The target is the bacterial addiction module toxin RelE.

Target sequence: MNQYRLRFTKPFERRYVKLLKKNRQLKEKVDKTLEILKNNPFSPSLDTHKALSRKGGEVFSSSVTGDIRIVWHFDKLEVLVIILLDLGGHSGSKKVYR

Starting binder: GLIELVKKMIELNKEIKETGSEEAADEFMDALYDFVDESDDDDDDDFIENLMRLVMRLRYAGYFDDELYDEYLDDILELLEEQLEKLEEQQ

The two are predicted to dock like this:
Amino acid sequence: MNQYRLRFTKPFERRYVKLLKKNRQLKEKVDKTLEILKNNPFSPSLDTHKALSRKGGEVFSSSVTGDIRIVWHFDKLEVLVIILLDLGGHSGSKKVYR
Amino acid sequence: GLIELVKKMIELNKEIKETGSEEAADEFMDALYDFVDESDDDDDDDFIENLMRLVMRLRYAGYFDDELYDEYLDDILELLEEQLEKLEEQQ
């Protein structure tokens, strides 16, 4: 059984730090979601769905809370690597992302 | 106070580096959030953000590379020692 390695982009790092520095409960939920993502990015608990990026590539959106989602895609070169793109509360957006 | 919390984080960081203790890592996070609760946002915001960034990198990037893991622990120690010096000069 293989886990995915997570890579943070700089936008994701910035949102992680800014959103979570004063919200310990949300940090625990985000970290728990990231652990589930590492084991199975399509686990039912994640409610993962496909979205389109601004550049037309496929990205995925997975749920942390009703208001907060993680946007990510698979790495193009390495198997079992997930690139984390954004963390935030704009669920339902149809816009190009990244 | 803030000085005591930073000193505690320094000691826990060293324990994590020497033993890999998950208990010390949990205590470190407790101290970090205690520091956040006690701190004025404007004065210490950069320290808190930089510390959280390094902790995140330690947890999610350092897992696969022992050299990165050690480097991030050293960077955390350096950041903590700089903050301690700042706080002691403010007394």

Every structure here is computed rather than measured, as is every outcome, which comes from comparing the predicted interfaces of two designs.

The first design changes the binder's M to A at position 29, V to H at 36, E to A at 49 and Y to L at 60, and is expected to weaken the complex with RelE greatly. In the starting binder, Y60 lies against the target's L6, F8 and L34 and hydrogen bonds to its D31, while E49 forms a salt bridge with the target's K21. M29 and V36 rest on RelE's K27 and K22, respectively. The variant cannot be placed reliably, so losing these contacts is only a plausible cause. The starting binder remains the template, the best design so far and the one that receives the next mutations.

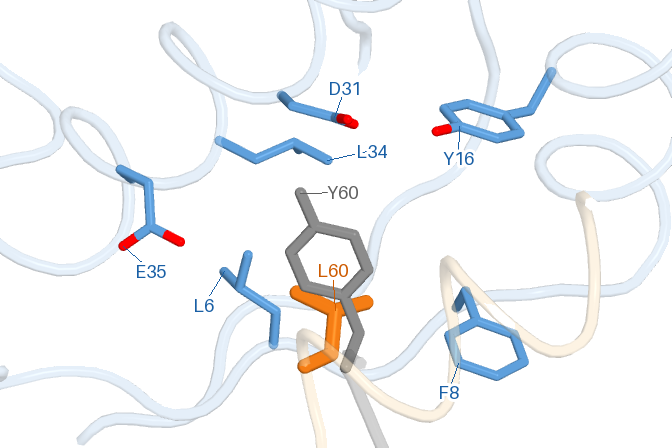
Y to L at position 60, with the old side chain in gray, the new one in orange and target residues, including L6, F8, D31 and L34, in blue. In every panel, a dashed line is a polar contact in that particular model; the text follows the consensus of the predictions, so the two can differ.

With M to Q at position 29, V to I at 36, I to L at 48 and E to S at 49, the binder's predicted affinity falls sharply. Serine gives up the salt bridge to the target's K21 and only grazes its V17. The binder's D45 also loses its bridge to that lysine, and L48 lacks the contact I48 had with it. Although I36 now reaches K21, Q29 only brushes the target. The lost charge pairing may explain much of the drop.

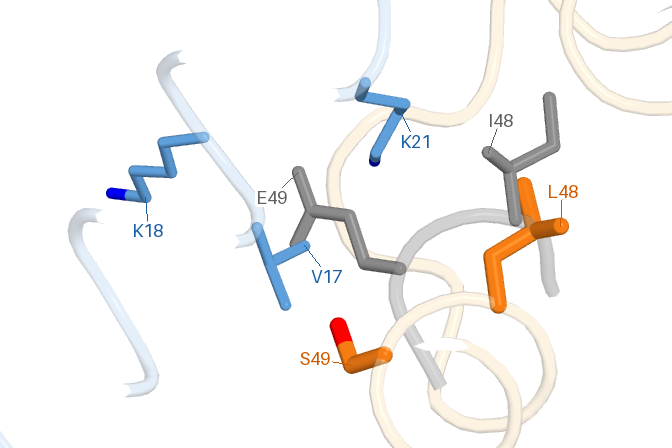
E to S at position 49 and I to L at 48, beside the target's V17, K18 and K21.

Placing D to E at position 30, M to Y at 52, R to E at 57 and F to R at 64 in the template shifts modelled binding very unfavorably. No dependable bound arrangement emerges, but the old contacts suggest reasons. M52 nestles among the target's V17, L20, K21 and K27, where a rigid ring may not fit. R57 pairs with the target's E13, so glutamate there would trade attraction for repulsion.

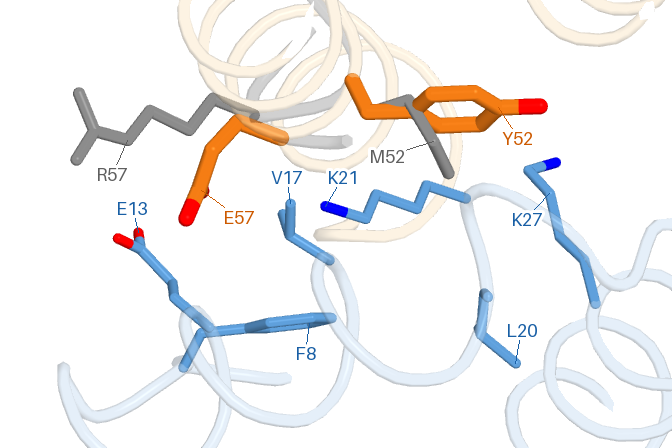
M to Y at position 52 and R to E at 57, overlaid on the template's pose near the target's E13, V17, L20 and K21.

In the variant with D to P at position 42, M to L at 56, Y to F at 60 and A to Q at 61, engagement with RelE is predicted to intensify. Lacking a hydroxyl, F60 loses the hydrogen bond to the target's D31, but it keeps L6, F8 and L34 and also presses against RelE's D31, E35 and K38. L56 stays on the target's F8 and Y16 while leaving E13, and Q61 adds a contact with F8. P42 has no lasting contact. Better packing around F8 may outweigh the contacts that the binder's V36 and M52 lose, though no mutation can be credited alone. This design becomes the template.

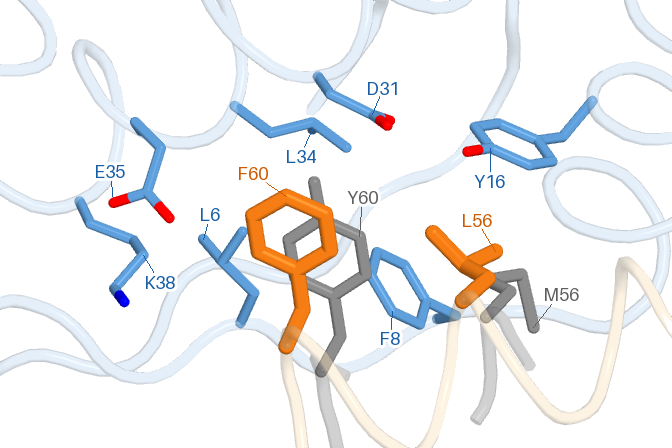
Y to F at position 60 and M to L at 56, with target residues including L6, F8, Y16 and L34.

R to V at position 53 and R to K at 59 are together expected to strengthen the complex. V53 still leans on the target's E13, without arginine's salt bridge. At 59, the bridge moves from the target's E35 to its D31, and the binder's F60 slips away from RelE's K38. These contacts do not clearly explain the gain, but both mutations join the template.

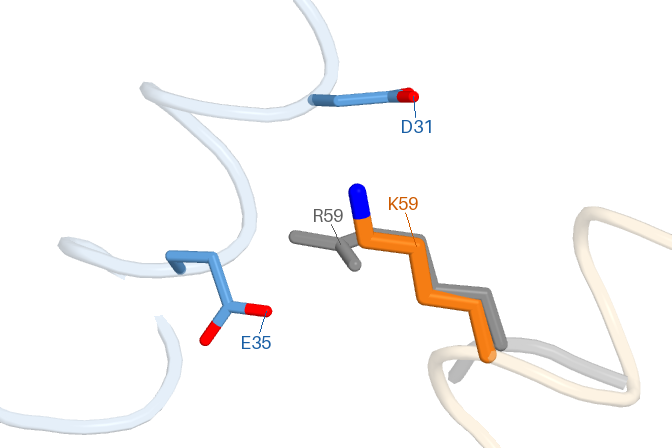
R to K at position 59, next to the target's D31 and E35.

The binder next takes D to P at position 45, E to Q at 49, F to G at 60 and Y to H at 63, and its computed affinity drops steeply. Its position on the target becomes uncertain. Glycine removes the whole ring that covered RelE's L6, F8 and L34, while the mutations at 45 and 49 remove the negative charges paired with its K21. Glycine and proline can also destabilize a helix, so several causes are possible.

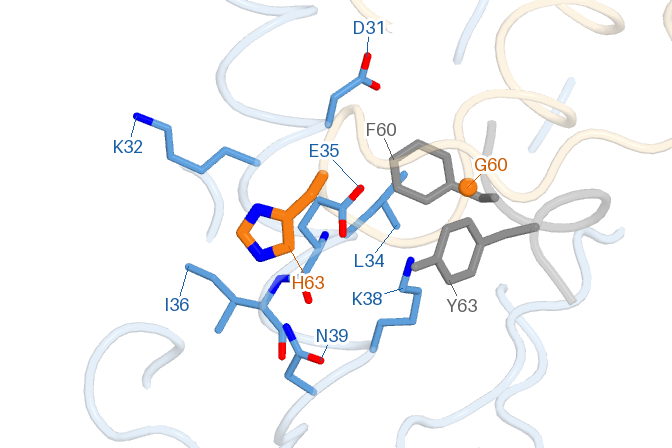
F to G at position 60 and Y to H at 63, overlaid on the template's pose near the target's D31, L34, E35 and K38.

Adding D to K at position 30 and V to I at 53 leaves predicted binding about where it was. K30 loses the salt bridge to the target's R24, while the larger I53 reaches RelE's V17 as well as E13. The binder's Y63 also gains a hydrogen bond to the backbone of the target's Y4. Either the gains offset the loss or that bridge matters little. Neither mutation is kept.

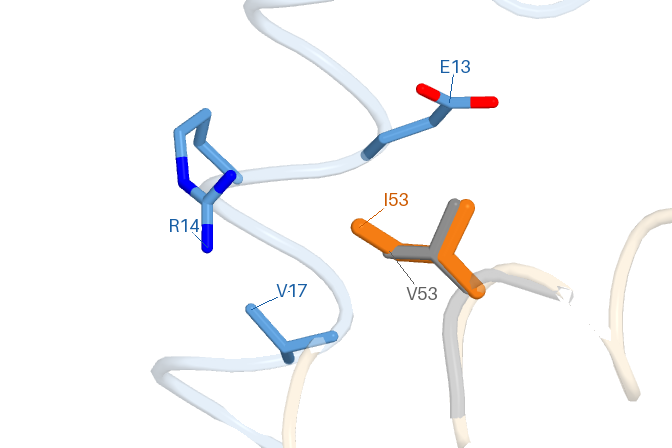
V to I at position 53, alongside the target's E13, R14 and V17.

For the design with V to I at position 36, Y to L at 63, F to D at 64 and D to Q at 75, modelled engagement grows stronger. I36 settles onto the target's K21 and K22, which valine only skimmed. D64 keeps the contact with RelE's R5 and adds a salt bridge to its K38, a sensible fit for an acid among basic neighbors. L63 and Q75 make no consistent contact. Elsewhere, the binder's M52 gains contact with the target's V17, and K59 now bridges to both D31 and E35 on RelE. The whole set carries forward into the template.

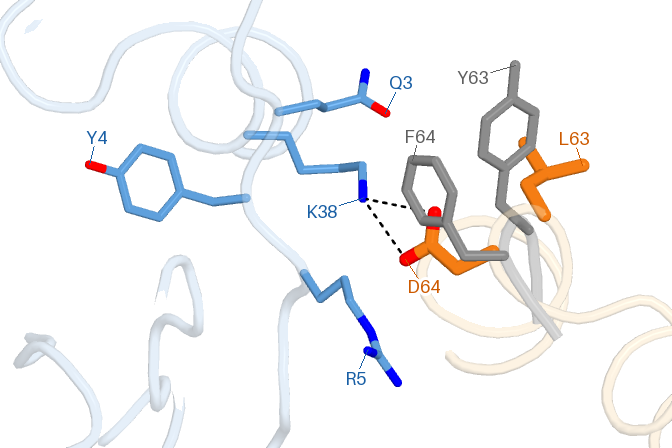
F to D at position 64 and Y to L at 63, with the target's Q3, Y4, R5 and K38.

Combining D to W at position 30, L to D at 56, R to F at 57 and K to R at 59 is expected to weaken the complex severely. The prediction offers no trustworthy placement. In the template, L56 sits against the target's aromatic F8 and Y16, probably a costly place to bury a charge. The mutations at 30 and 57 also remove the salt bridge partners of RelE's R24 and E13.

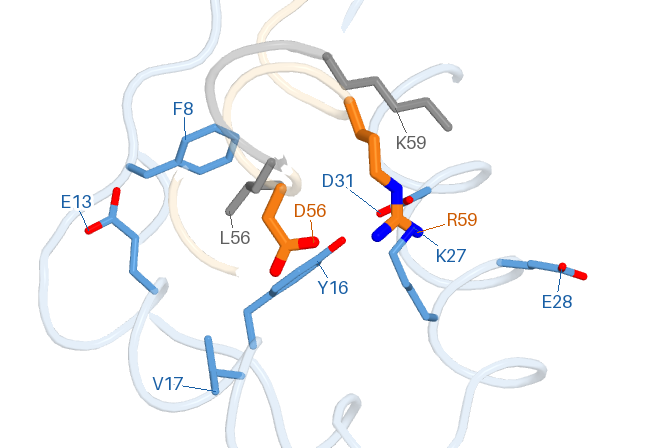
K to R at position 59 and L to D at 56, overlaid on the template's pose near the target's F8, Y16, K27 and D31.

When the binder is modified by D to Y at position 30, I to Y at 36, E to K at 49 and R to Q at 57, its predicted affinity plunges. The new contacts cannot be read with confidence, but D30, E49 and R57 had paired with the target's R24, K21 and E13, respectively. Those binder charges are now erased or reversed. Tyrosine may also be too bulky for the spot I36 fills beside RelE's K21 and K22.

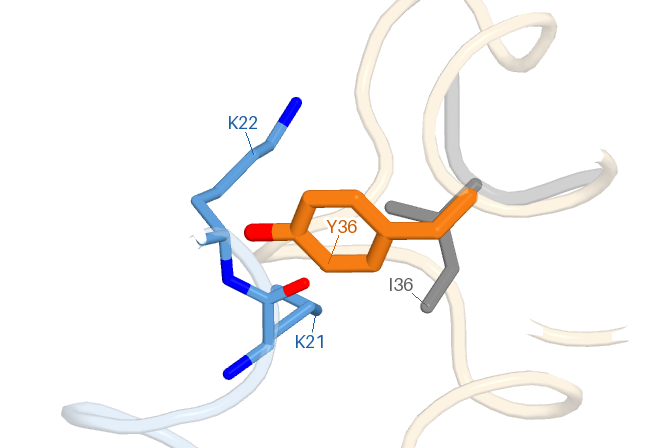
I to Y at position 36, overlaid on the template's pose beside the target's K21 and K22.

Introducing V to A at position 53, R to L at 57, K to R at 59 and F to W at 60 shifts computed binding far in the unfavorable direction. W60 keeps phenylalanine's contacts and adds the target's K38, but A53 and L57 scarcely reach its E13, and the salt bridge there is gone. R59 holds the target's D31, loses E35 and comes close to its positively charged K27. The binder's Q61 moves its hydrogen bond from the backbone of RelE's L6 to that of F8. Poorer charge matching is a likely contributor.

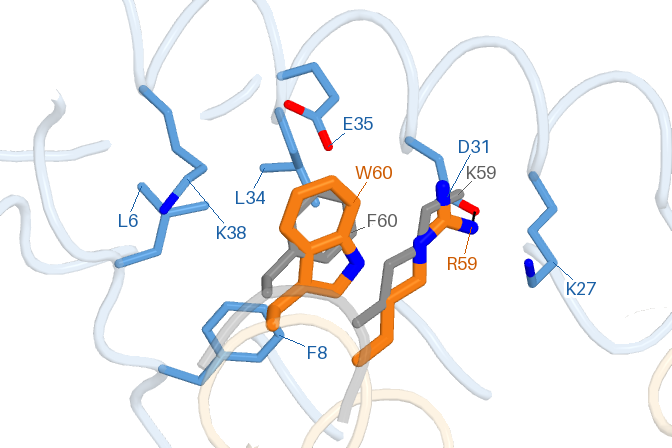
F to W at position 60 and K to R at 59, with target residues including F8, K27, D31 and E35.

With L to V at position 56 and R to D at 57, the variant's engagement is predicted to fade markedly. V56 still touches the target's F8 and Y16, but D57 puts a negative charge beside its E13, where arginine made a salt bridge. Farther along the helix, the binder's K59, Q61 and D64 lose their respective links to RelE's E35, L6 backbone and R5. Repulsion may be unseating this stretch, though valine, which suits helices less than leucine does, could share the blame.

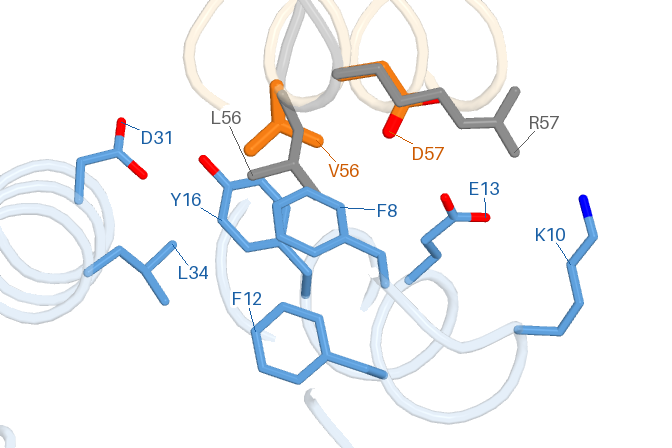
L to V at position 56 and R to D at 57, near the target's F8, K10, E13 and Y16.

M to K at position 52 and R to L at 57 are expected to leave the complex much weaker. K52 hydrogen bonds to the backbone of the target's L20 and K21, replacing methionine's packing against those residues and V17. L57 cannot form the salt bridge to RelE's E13. On the neighboring binder helix, M29 and Y33 come away from the target's K27, and Y33 loses its own bond to the L20 backbone. The new hydrogen bonds apparently do not repay these losses.

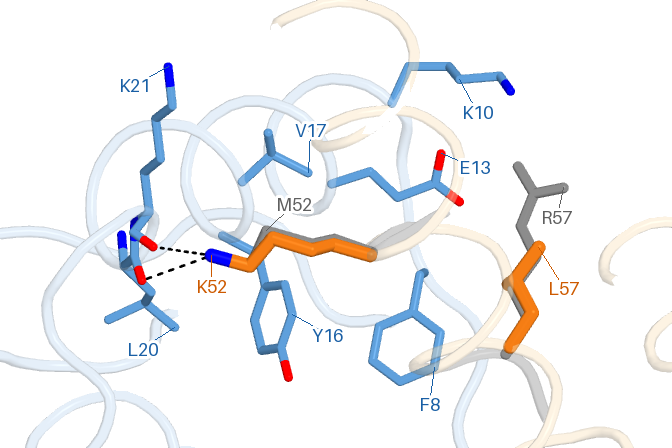
M to K at position 52 and R to L at 57, with target residues including E13, V17, L20 and K21.

Through I to L at position 36, L to Q at 56, K to P at 59 and F to M at 60, the binder's modelled affinity falls a long way. There is no reliable complex to inspect. Proline removes the lysine that paired with the target's D31 and E35, and may distort the helix. The polar Q56 and flexible M60 are probably also poorer partners for the surface around RelE's F8.

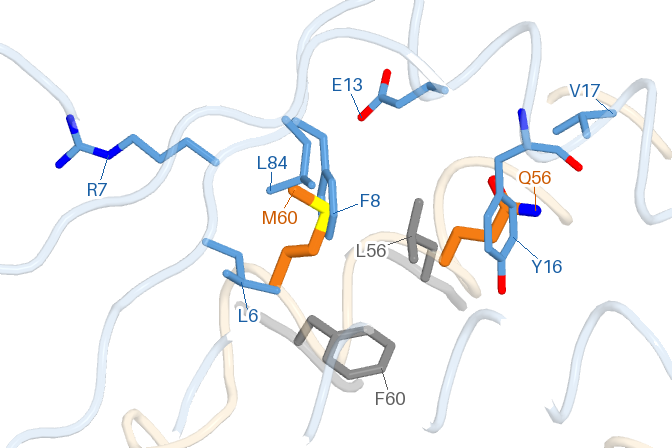
F to M at position 60 and L to Q at 56, overlaid on the template's pose near the target's L6, F8 and Y16.

Putting Y to L at position 33, I to S at 36, L to Y at 56 and F to S at 60 into the template makes predicted binding far less favorable. Where the binder would sit is unclear. Leucine cannot reproduce Y33's hydrogen bond to the target's L20 backbone, and the small serines offer little in place of I36 and F60. Tyrosine at 56 may meanwhile crowd RelE's F8 and Y16.

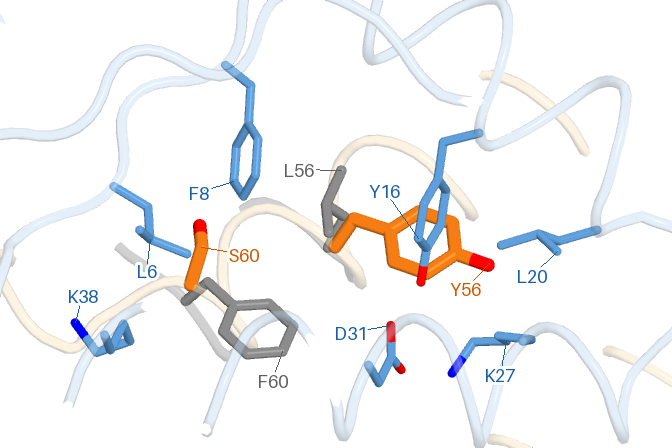
L to Y at position 56 and F to S at 60, overlaid on the template's pose near the target's L6, F8, Y16 and D31.

The variant carrying D to E at position 30, E to Q at 49, L to H at 56 and F to N at 60 is predicted to engage RelE far more weakly. It too lacks a convincing placement. E30 keeps its charge, but Q49 cannot form a salt bridge with the target's K21. H56 and N60 bring polar groups to the patch formed by RelE's L6, F8, Y16 and L34, which seems to prefer hydrophobic partners.

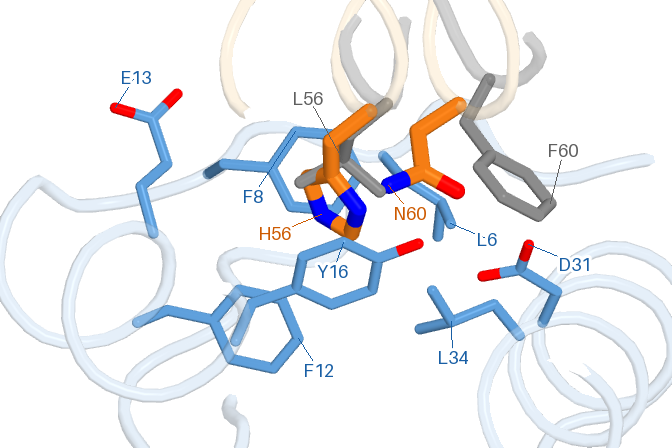
F to N at position 60 and L to H at 56, overlaid on the template's pose near the target's L6, F8, Y16 and L34.

Y to M at position 33, D to S at 45, R to H at 57 and F to W at 60 are expected to weaken the complex substantially. Much of the interface survives: M33 stays on the target's R24 and K27, W60 covers phenylalanine's site, and H57 touches RelE's F8 and hydrogen bonds to its E13 in place of the salt bridge. The binder's D34 and D37 take over from D30 in pairing with R24. However, I48 leaves the target's K21, and K59 loses its bridge to the target's E35. The contacts only partly explain so large a drop, and the template stays as it is.

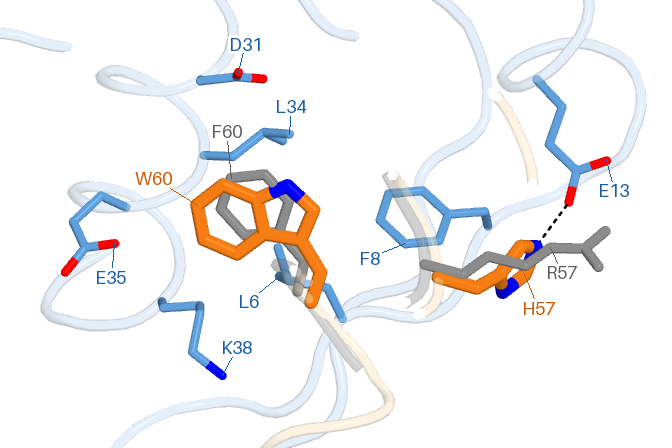
F to W at position 60 and R to H at 57, with target residues including L6, F8, E13 and L34.

The best design overall is the eighth, which has a confidently modelled interface and is predicted to bind far better than the starting binder. It differs from the start by carrying I36, P42, V53, L56, K59, F60, Q61, L63, D64 and Q75.

Final binder: GLIELVKKMIELNKEIKETGSEEAADEFMDALYDFIDESDDPDDDDFIENLMVLVLRLKFQGLDDDELYDEYLDQILELLEEQLEKLEEQQ

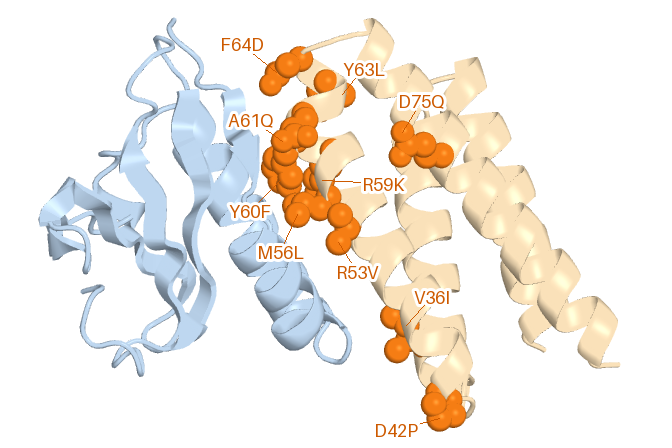
The final complex, with the target in pale blue, the binder in pale orange and the side chains that differ from the start as orange spheres.

Because mutations always came in groups, preferences at single positions are inferences. Above all, the predictions favor a well-fitted hydrophobic stripe along the binder's third helix: phenylalanine at 60 against the target's L6, F8 and L34, leucine at 56 against its F8 and Y16, and methionine at 52 against its V17, L20 and K21. The binder's Q61 and Y33 flank this stripe with hydrogen bonds to the target backbone, and I36 and I48 rest against RelE's K21.

Around the stripe, the predictions favor complementary charges. That means positive side chains at binder positions 57 and 59, with arginine facing the target's E13 and lysine facing its D31 and E35. It also means acids at 49 and 64, facing RelE's K21 and K38. The acid at binder position 30 looks more dispensable, and position 53 accepts valine or isoleucine.

The predictions disfavor polar replacements or large changes in size at 52, 56 and 60, as well as proline or glycine within this stretch of helix. Even tryptophan at 60, despite its broad contact, appears only in much poorer designs. They also argue against neutralizing or reversing the binder's E49 or R57, since every design that alters either is predicted to bind far more weakly.